The target is a PaREP1 family protein from Thermoproteaceae.

Target sequence: MSSIPLKLSKPWKDTEEYRKGRLLEARYESELALKFLDAGLYRNAAGKAFQAWKALLAALAVNYSDELARRFKGIRGTRDGKRVSLTDFIIAFMPIGYMLAVAKVL

Starting nanobody, numbered sequentially along the chain: DVQLVESGGGVVQPGGSLRLSCVASGYTGTIILMGWYRQAPGKEREKVAHITIFGALSYADSAKGRFTISRDESKNTVYLQMNSLRPEDTAAYYCRAEYLFVPDVYWGQGTLVTVSS

In silico complex, binder last:
């Protein structure tokens, strides 16, 4: 990591790199959750567990975009001025308000 | 080392059925998704069906209503029941697996399905 430029691919630009990145994120967040749990810092542990779950959902969602598109319709603008489907937006950002509905599809 | 071994391919007449199996071995980590892809000569490899660790099913449009993916209780074996087979289903069928916390995608060696009279 320290010798490689940090890059967060968007799922519509490089789907496989996005999936890989989210799985690695899930690993790091899970490891932090366990460290906090071992230290008795339960709120911090829960927060990291939630981030790990969010990353895992995003990684799995990449493979279920058609199913998600049937459930979530519409267009969203991104900060860089691009327009993406609501499904691509959900996969890329996994907003907390969509996580339960996404999990039911997965 | 992860190994995915497919079986069940063969030659069948149009309208026939085949059941493919794929067994994952060589790693004790958690499989979060297994599935089937296929590749006909001269074409790109394409999704046929997926199943997640939670049991969620996904099918390509070409497979819906004819193919059924399922998983055994151990979660290391996936099946593809293929009914009402057509000549355009002729392809090499590949098993795919994704593991928790592992960025790599794993593929089997493939099993050949030929649908012809």
């Amino acid at each position: 990591m320290s010798s490689i430029p940090l890059k967060l691919s968007k799922p519509w630009k490089d789907t496989e790199e996005y999936r890989k990145g989210r799985l690695l994120e899930a690993r790091y967040e899970s490891e932090l959750a366990l460290k906090f749990l071992d230290a008795g810092l339960y709120r911090n542990a829960a927060g990291k567990a939630f981030q790990a779950w969010k990353a895992l959902l995003a990684a799995l969602a990449v493979n279920y975009s058609d199913e998600l598109a049937r459930r979530f319709k519409g267009i969203r603008g991104t900060r860089d001025g691009k327009r993406v489907s609501l499904t691509d937006f959900i996969i890329a950002f996994m907003p907390i308000g969509y996580m339960l509905a996404v999990a039911k599809v997965l | 080392d992860v190994q995915l071994v497919e079986s069940g391919g063969g030659v069948v007449q149009p309208g026939g059925s085949l059941r493919l199996s794929c067994v994952a071995s060589g790693y004790t980590g958690t499989i979060i998704l297994m599935g089937w892809y296929r590749q006909a000569p001269g074409k790109e490899r394409e999704k046929v069906a997926h199943i997640t660790i939670f049991g969620a099913l996904s099918y390509a449009d070409s497979a819906k209503g004819r193919f059924t993916i399922s998983r055994d209780e151990s979660k290391n074996t996936v099946y593809l029941q293929m009914n009402s087979l057509r000549p355009e289903d002729t392809a090499a069928y590949y098993c795919r697996a994704e593991y928790l916390f592992v960025p790599d995608v794993y593929w089997g060696q493939g099993t050949l399905v030929t649908v012809s009279s």

Every structure and every change in binding described here is predicted, not measured.

The first round is L100->H/P103->I in the binder's CDR3. L100 rests against the target's L56, while P103 lies on target K20 and L24 and hydrogen-bonds through its backbone to R19. Carrying this pair, the nanobody is probably a much weaker binder than the starting design, which remains the current lead. No reliable complex emerges. A polar ring may suit the leucine contact poorly, or the loop may need proline's stiffness.

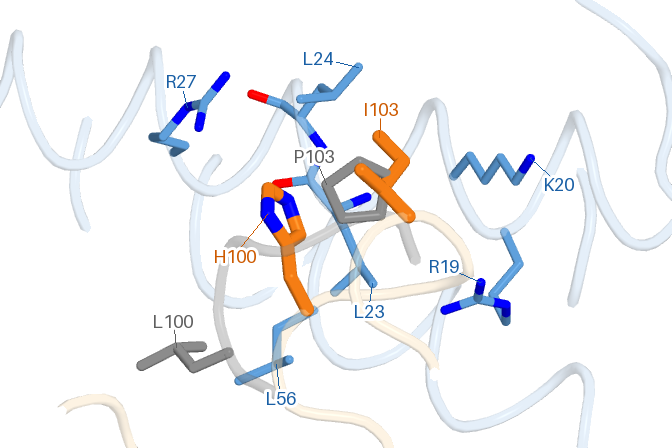
L100->H/P103->I overlaid on the earlier pose near target R19, K20, L24 and L56, with old side chains gray, new ones orange and target residues blue. The close-ups each come from a single predicted structure, whose polar contacts are dashed; the text goes by what most predictions agree on, which may be fewer bonds.

Next comes S58->D/Y59->L in CDR2. S58 sits against the target's Y64 and hydrogen-bonds to E67, which Y59 only grazes. Predicted binding is sharply reduced, and the model cannot place the binder with confidence. Aspartate would put a negative charge beside a glutamate, a plausible cause, though not separable from the change at 59.

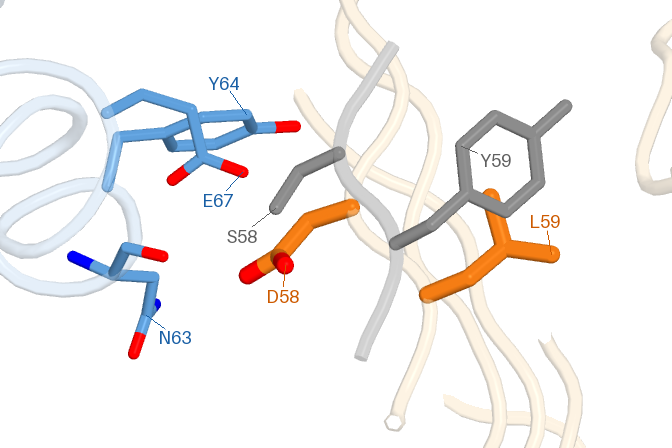
S58->D/Y59->L beside target N63, Y64 and E67.

S58->E/F101->Y changes the same serine along with F101, whose ring lies across the target's A26, R27 and S30. Versus the current lead, this variant is predicted to bind far worse, again without a dependable pose. Repulsion from target E67 could be at work here too, and the tyrosine hydroxyl may be hard to accommodate.

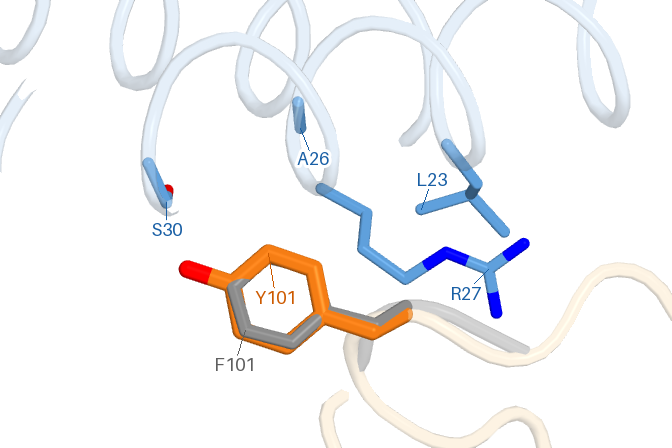
F101->Y overlaid on the earlier pose, with target L23, A26, R27 and S30.

T52->N/A56->G alters two CDR2 residues that each touch the target's Y64 and hydrogen-bond to it through the backbone. T52 also bonds to the backbone of target L106, and A56 leans on that residue. Modelled binding improves, and the pair enters the current lead. Both backbone bonds to Y64 survive, and N52 adds another hydrogen bond to it, although the L106 contacts go. Nearby, the binder's H50 gains a bond to the backbone of target N63, L33 reaches target Y64, and F54 reaches target L60. The loop seems to settle more snugly, through either replacement or both.

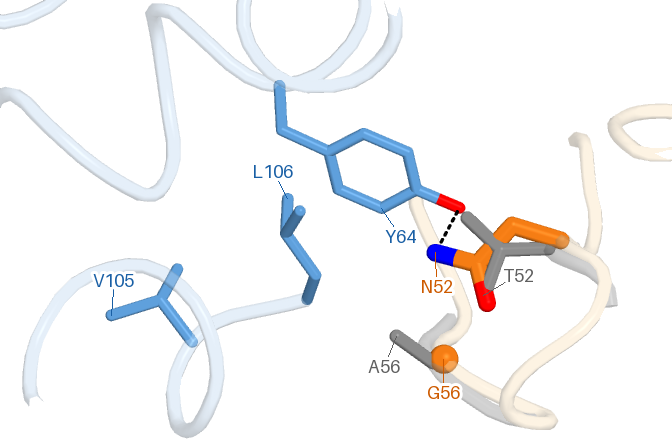
T52->N/A56->G with target Y64, V105 and L106.

In S58->T/E98->S/V102->S/P103->K, the binder's S58 and P103 start with the contacts already described, V102 brushes target L23, and E98 forms a salt bridge with target R19 and a hydrogen bond to N63. So altered, the nanobody is probably a far weaker binder, and no convincing pose is found. Removing the acid while adding a lysine near the target's R19 and K20 looks electrostatically costly, but four changes obscure the cause.

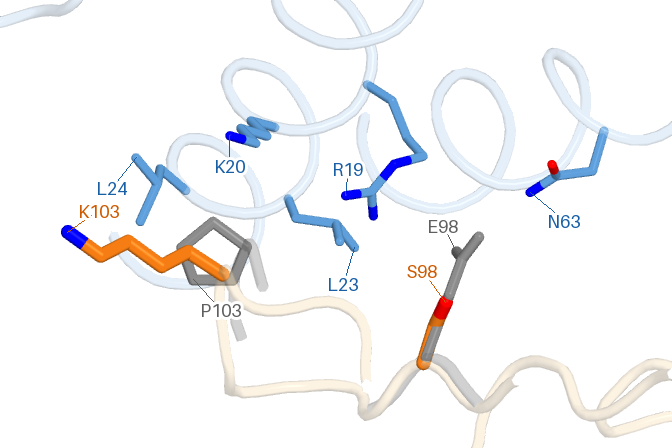
E98->S and P103->K overlaid on the earlier pose near target R19, K20, L24 and N63.

G56->W/P103->M replaces the glycine bonded to target Y64 and the proline beside target R19, K20 and L24. Binding to the target is, on prediction, reduced. W56 keeps the backbone bond and spreads over the target's L57, Y64, V102, A103 and L106. M103 touches target L23 and L24 but has no bond to R19, and the bonds recently gained by H50 and N52 disappear, though H50 finds one to Y64. The added hydrophobic contact apparently fails to repay those losses.

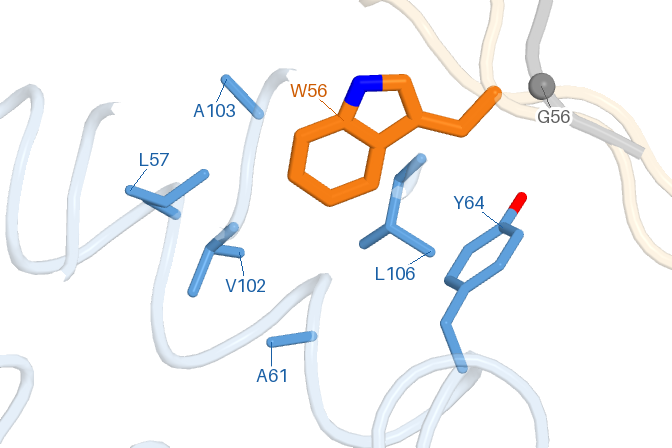
G56->W among target L57, Y64, V102, A103 and L106.

F101->A/V102->D follows in CDR3. F101 covers target A26, R27 and S30 and now makes a backbone bond to R27, while the binder's V102 skims target L23. Against the current lead, the variant is expected to bind worse. A101 retains only the backbone bond, and D102 remains peripheral. Losing the ring's packing is the likeliest explanation, though the new charge may contribute.

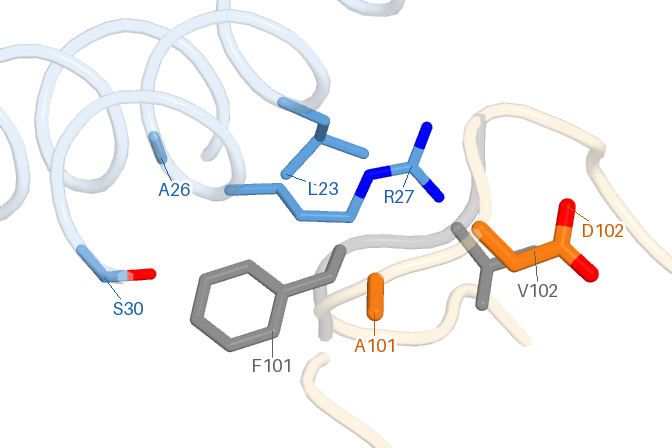
F101->A/V102->D facing target L23, A26, R27 and S30.

F54->L is a single replacement in CDR2, where the phenylalanine contacts the target's W53 and L60. Computed binding improves, and L54 joins the current lead. The leucine keeps W53 and trades L60 for target L106. Since nothing else changes, the gain belongs to this residue, and a smaller, more flexible hydrophobe presumably fits the patch better than a flat ring.

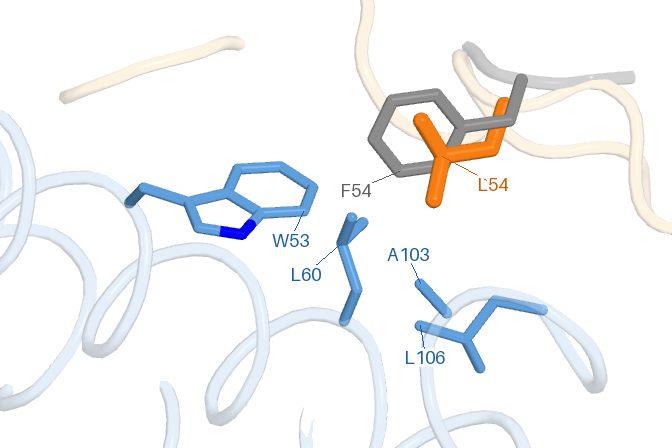
F54->L with target W53, L60, A103 and L106.

The next round is I32->R/Y99->S. I32, in CDR1, nestles against the target's L23 and L60, and Y99, in CDR3, just reaches L23. With these replacements the nanobody is probably a much weaker binder, and its placement becomes uncertain. Arginine brings a charge to a greasy site, and removing Y99 might also leave CDR3 less well supported.

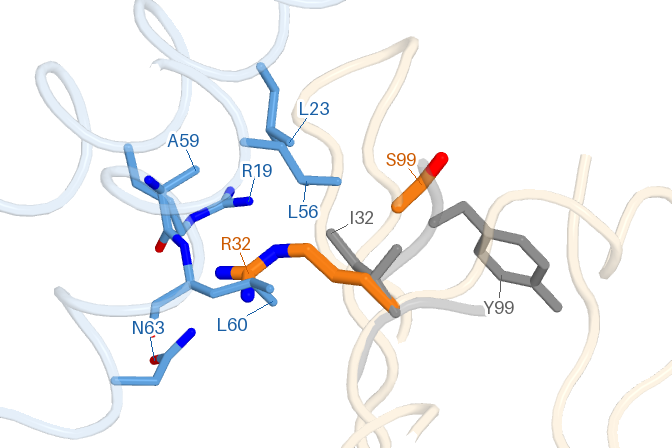
I32->R/Y99->S overlaid on the earlier pose near target R19, L23, L56 and L60.

I32->N/F101->H takes that isoleucine, between target L23 and L60, together with the ring on target A26, R27 and S30. Predicted binding falls steeply, with no trustworthy complex. Both replacements make a nonpolar contact polar, and burying such groups without good hydrogen-bond partners would be expensive.

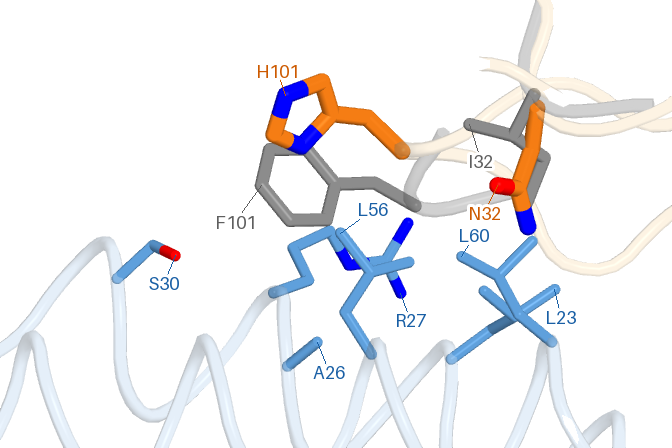
I32->N/F101->H overlaid on the earlier pose near target L23, A26, R27, S30 and L60.

N52->V/S58->N/Y59->K/P103->R involves the asparagine bonded to target Y64, the two CDR2 residues near target E67, and the proline on target K20 and L24. Versus the current lead, it is predicted to bind far worse, and no pose is well supported. Valine has no side-chain hydrogen bond to offer, and arginine would approach K20, but no single replacement can be blamed.

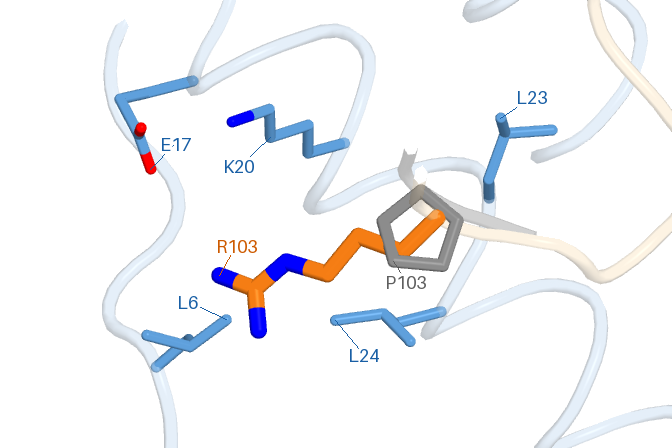
P103->R overlaid on the earlier pose near target E17, K20, L23 and L24.

L33->Y/G56->A changes a CDR1 leucine lying on the target's N63 and Y64, and restores alanine where glycine bonds to Y64. Modelled binding deteriorates greatly. Y33 touches only N63, A56 regains its original contacts with target Y64 and L106, and the binder's H50 picks up a bond to Y64. These modest shifts do not explain so large a drop.

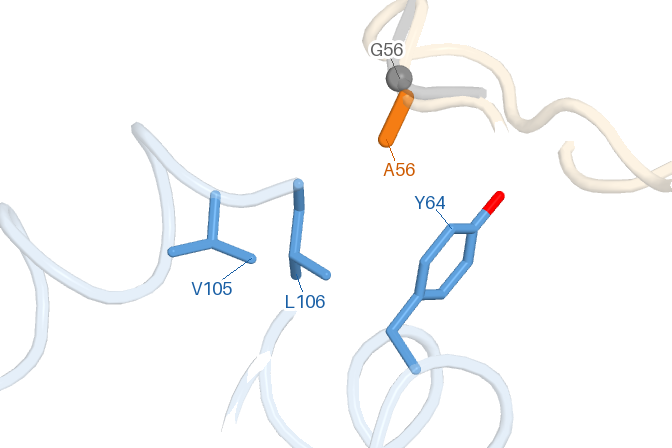
G56->A beside target Y64, V105 and L106.

H50->Y/I51->F/N52->Y/P103->E changes the CDR3 proline and three consecutive CDR2 residues. H50 bonds to the backbone of target N63 and contacts Y64, I51 hardly meets Y64, and N52 is hydrogen-bonded to it. Carrying all four, the nanobody is probably a far weaker binder, with no settled pose. Three large rings may crowd the strand against Y64, although the proline's loss could matter too.

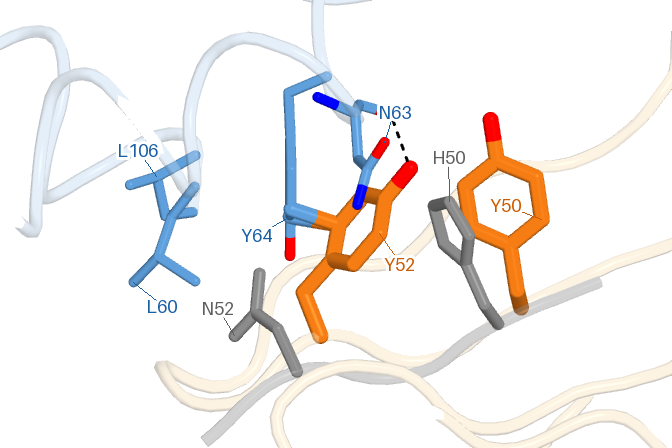
H50->Y and N52->Y near target L60, N63, Y64 and L106.

H50->W/L100->W enlarges the histidine on target N63 and Y64 and the leucine on target L56. Binding is, by the prediction, reduced. W100 extends to target A26 and S30, but W50 keeps only a packing contact with N63. The binder's I32, L33 and E98 also lose packing against target L60, N63 and R19, respectively, as though the extra bulk props the surfaces apart.

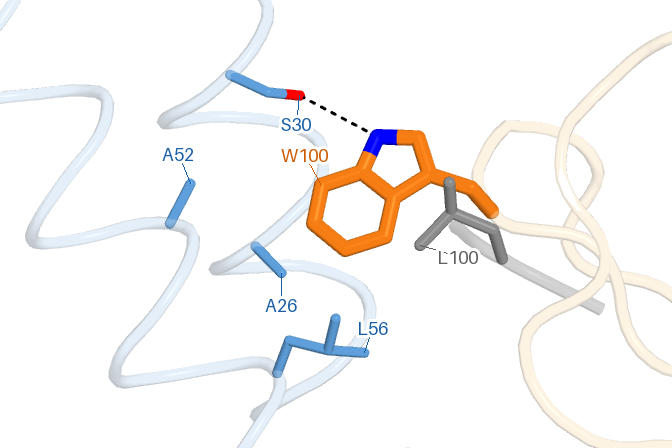
L100->W with target A26, S30, A52 and L56.

L57->P/V105->P concerns two binder residues at the margins, L57 glancing off target Y64 and E67, and V105 off target E16 and R19. Compared with the current lead, the variant is expected to bind better, and both prolines are carried forward. P57 stays marginal and P105 has no persistent contact. Elsewhere, N52 reaches target L106 and L54 reaches target A103, while L33 loses target Y64. E98 stops packing against target R19, and the binder's R96 no longer sits near that like charge. The benefit is presumably indirect, through loop shape or stiffness.

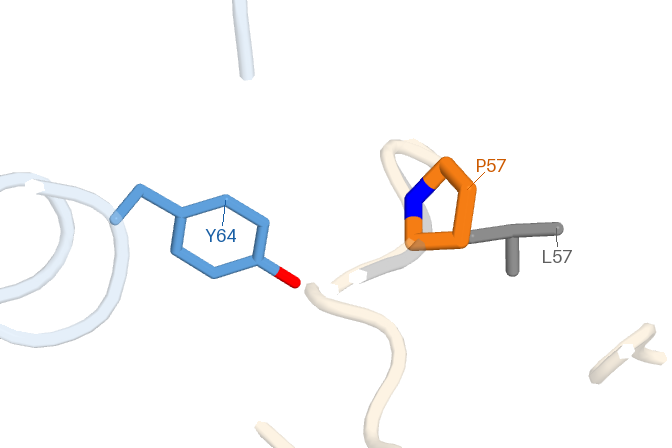
L57->P beside target Y64.

In L33->I/L54->I/G56->S/P57->Y, L33 and P57 start with only faint contacts, L54 sits among the target's W53, A103 and L106, and G56 bonds to target Y64. Computed binding deteriorates severely, leaving no credible pose. Changing the branching at 54 while removing both glycine and proline may distort the CDR2 turn.

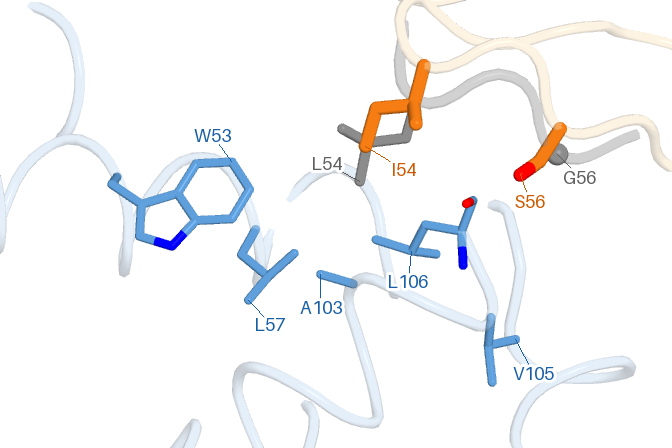
L54->I and G56->S near target W53, L57, A103 and L106.

L100->I alone swaps the leucine on target L56 for its isomer. With isoleucine, the nanobody is probably a weaker binder than the current lead. I100 still meets L56, so the contacts offer no explanation. Branching closer to the backbone may fit less well, which would mean shape matters here beyond hydrophobicity.

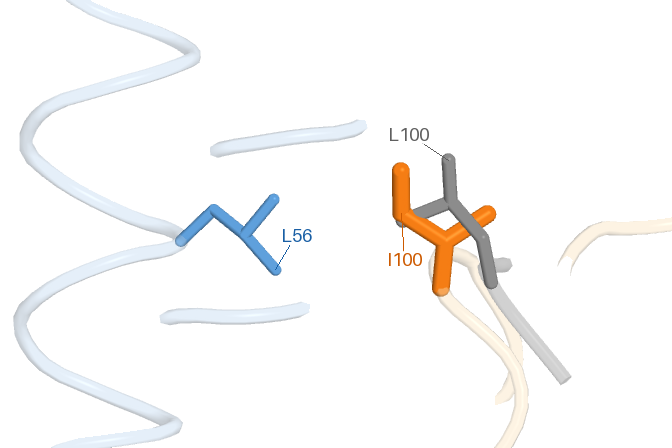
L100->I against target L56.

N52->S/P57->A/S58->N/Y59->H returns to CDR2. N52 bonds to target Y64 and touches L106, S58 lies on Y64 and bonds to E67, and P57 and Y59 are peripheral. Predicted binding is improved, making this the current lead. S52 keeps the backbone bond and packing with Y64, N58 stays on Y64 but bonds to target D66, A57 remains marginal, and H59 makes no lasting contact. The binder's G56 gains a backbone-to-backbone bond with target L106. That bond and the neutral amide beside the acids may help, though neither is isolated. N58 also appeared in a much poorer variant, so its companions evidently matter.

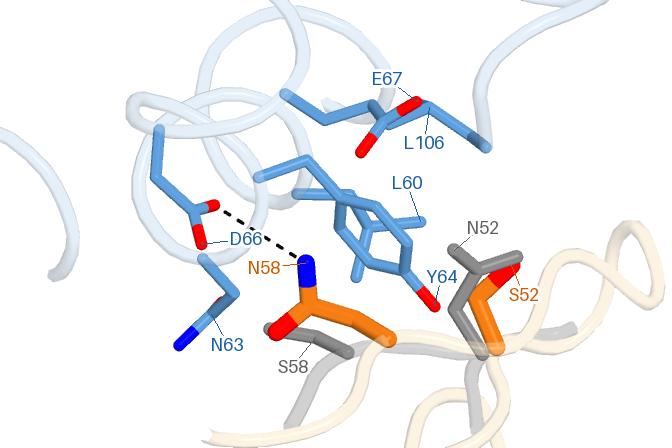
N52->S and S58->N with target N63, Y64, D66, E67 and L106.

This is the best design overall, with a confidently modelled interface and far better predicted binding than the start. It carries T52->S/F54->L/A56->G/L57->A/S58->N/Y59->H/V105->P.

Final sequence: DVQLVESGGGVVQPGGSLRLSCVASGYTGTIILMGWYRQAPGKEREKVAHISILGGANHADSAKGRFTISRDESKNTVYLQMNSLRPEDTAAYYCRAEYLFVPDPYWGQGTLVTVSS

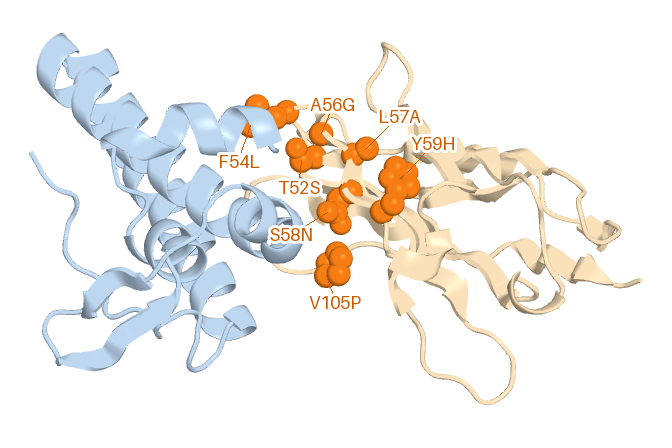
The final complex, with the target pale blue, the binder pale orange and side chains that differ from the start shown as orange spheres.

For this target, the predictions favor a compact CDR2 fitted around its Y64. That means histidine at binder position 50, bonding to the backbone of target N63, a small polar residue at 52, and glycine at 56, the latter two making backbone bonds to Y64. Leucine is preferred to phenylalanine at 54, against target W53, A103 and L106. Position 58 appears to suit a neutral hydrogen-bonding side chain, serine or asparagine, near target D66 and E67.

In the other loops, the predictions favor keeping I32 on target L60, L33 on target N63, E98 paired with target R19, L100 on target L56, and F101 across target A26, R27 and S30. Every variant lacking P103 fares worse, although it is never replaced alone. The things to avoid appear to be acids at 58, polar groups at 32, 100 or 101, larger aromatics at 33, 50, 52, 56 or 100, and even isoleucine at 100. Only the preferences for leucine over phenylalanine at 54 and over isoleucine at 100 rest on single replacements, and the others are inferred from combinations.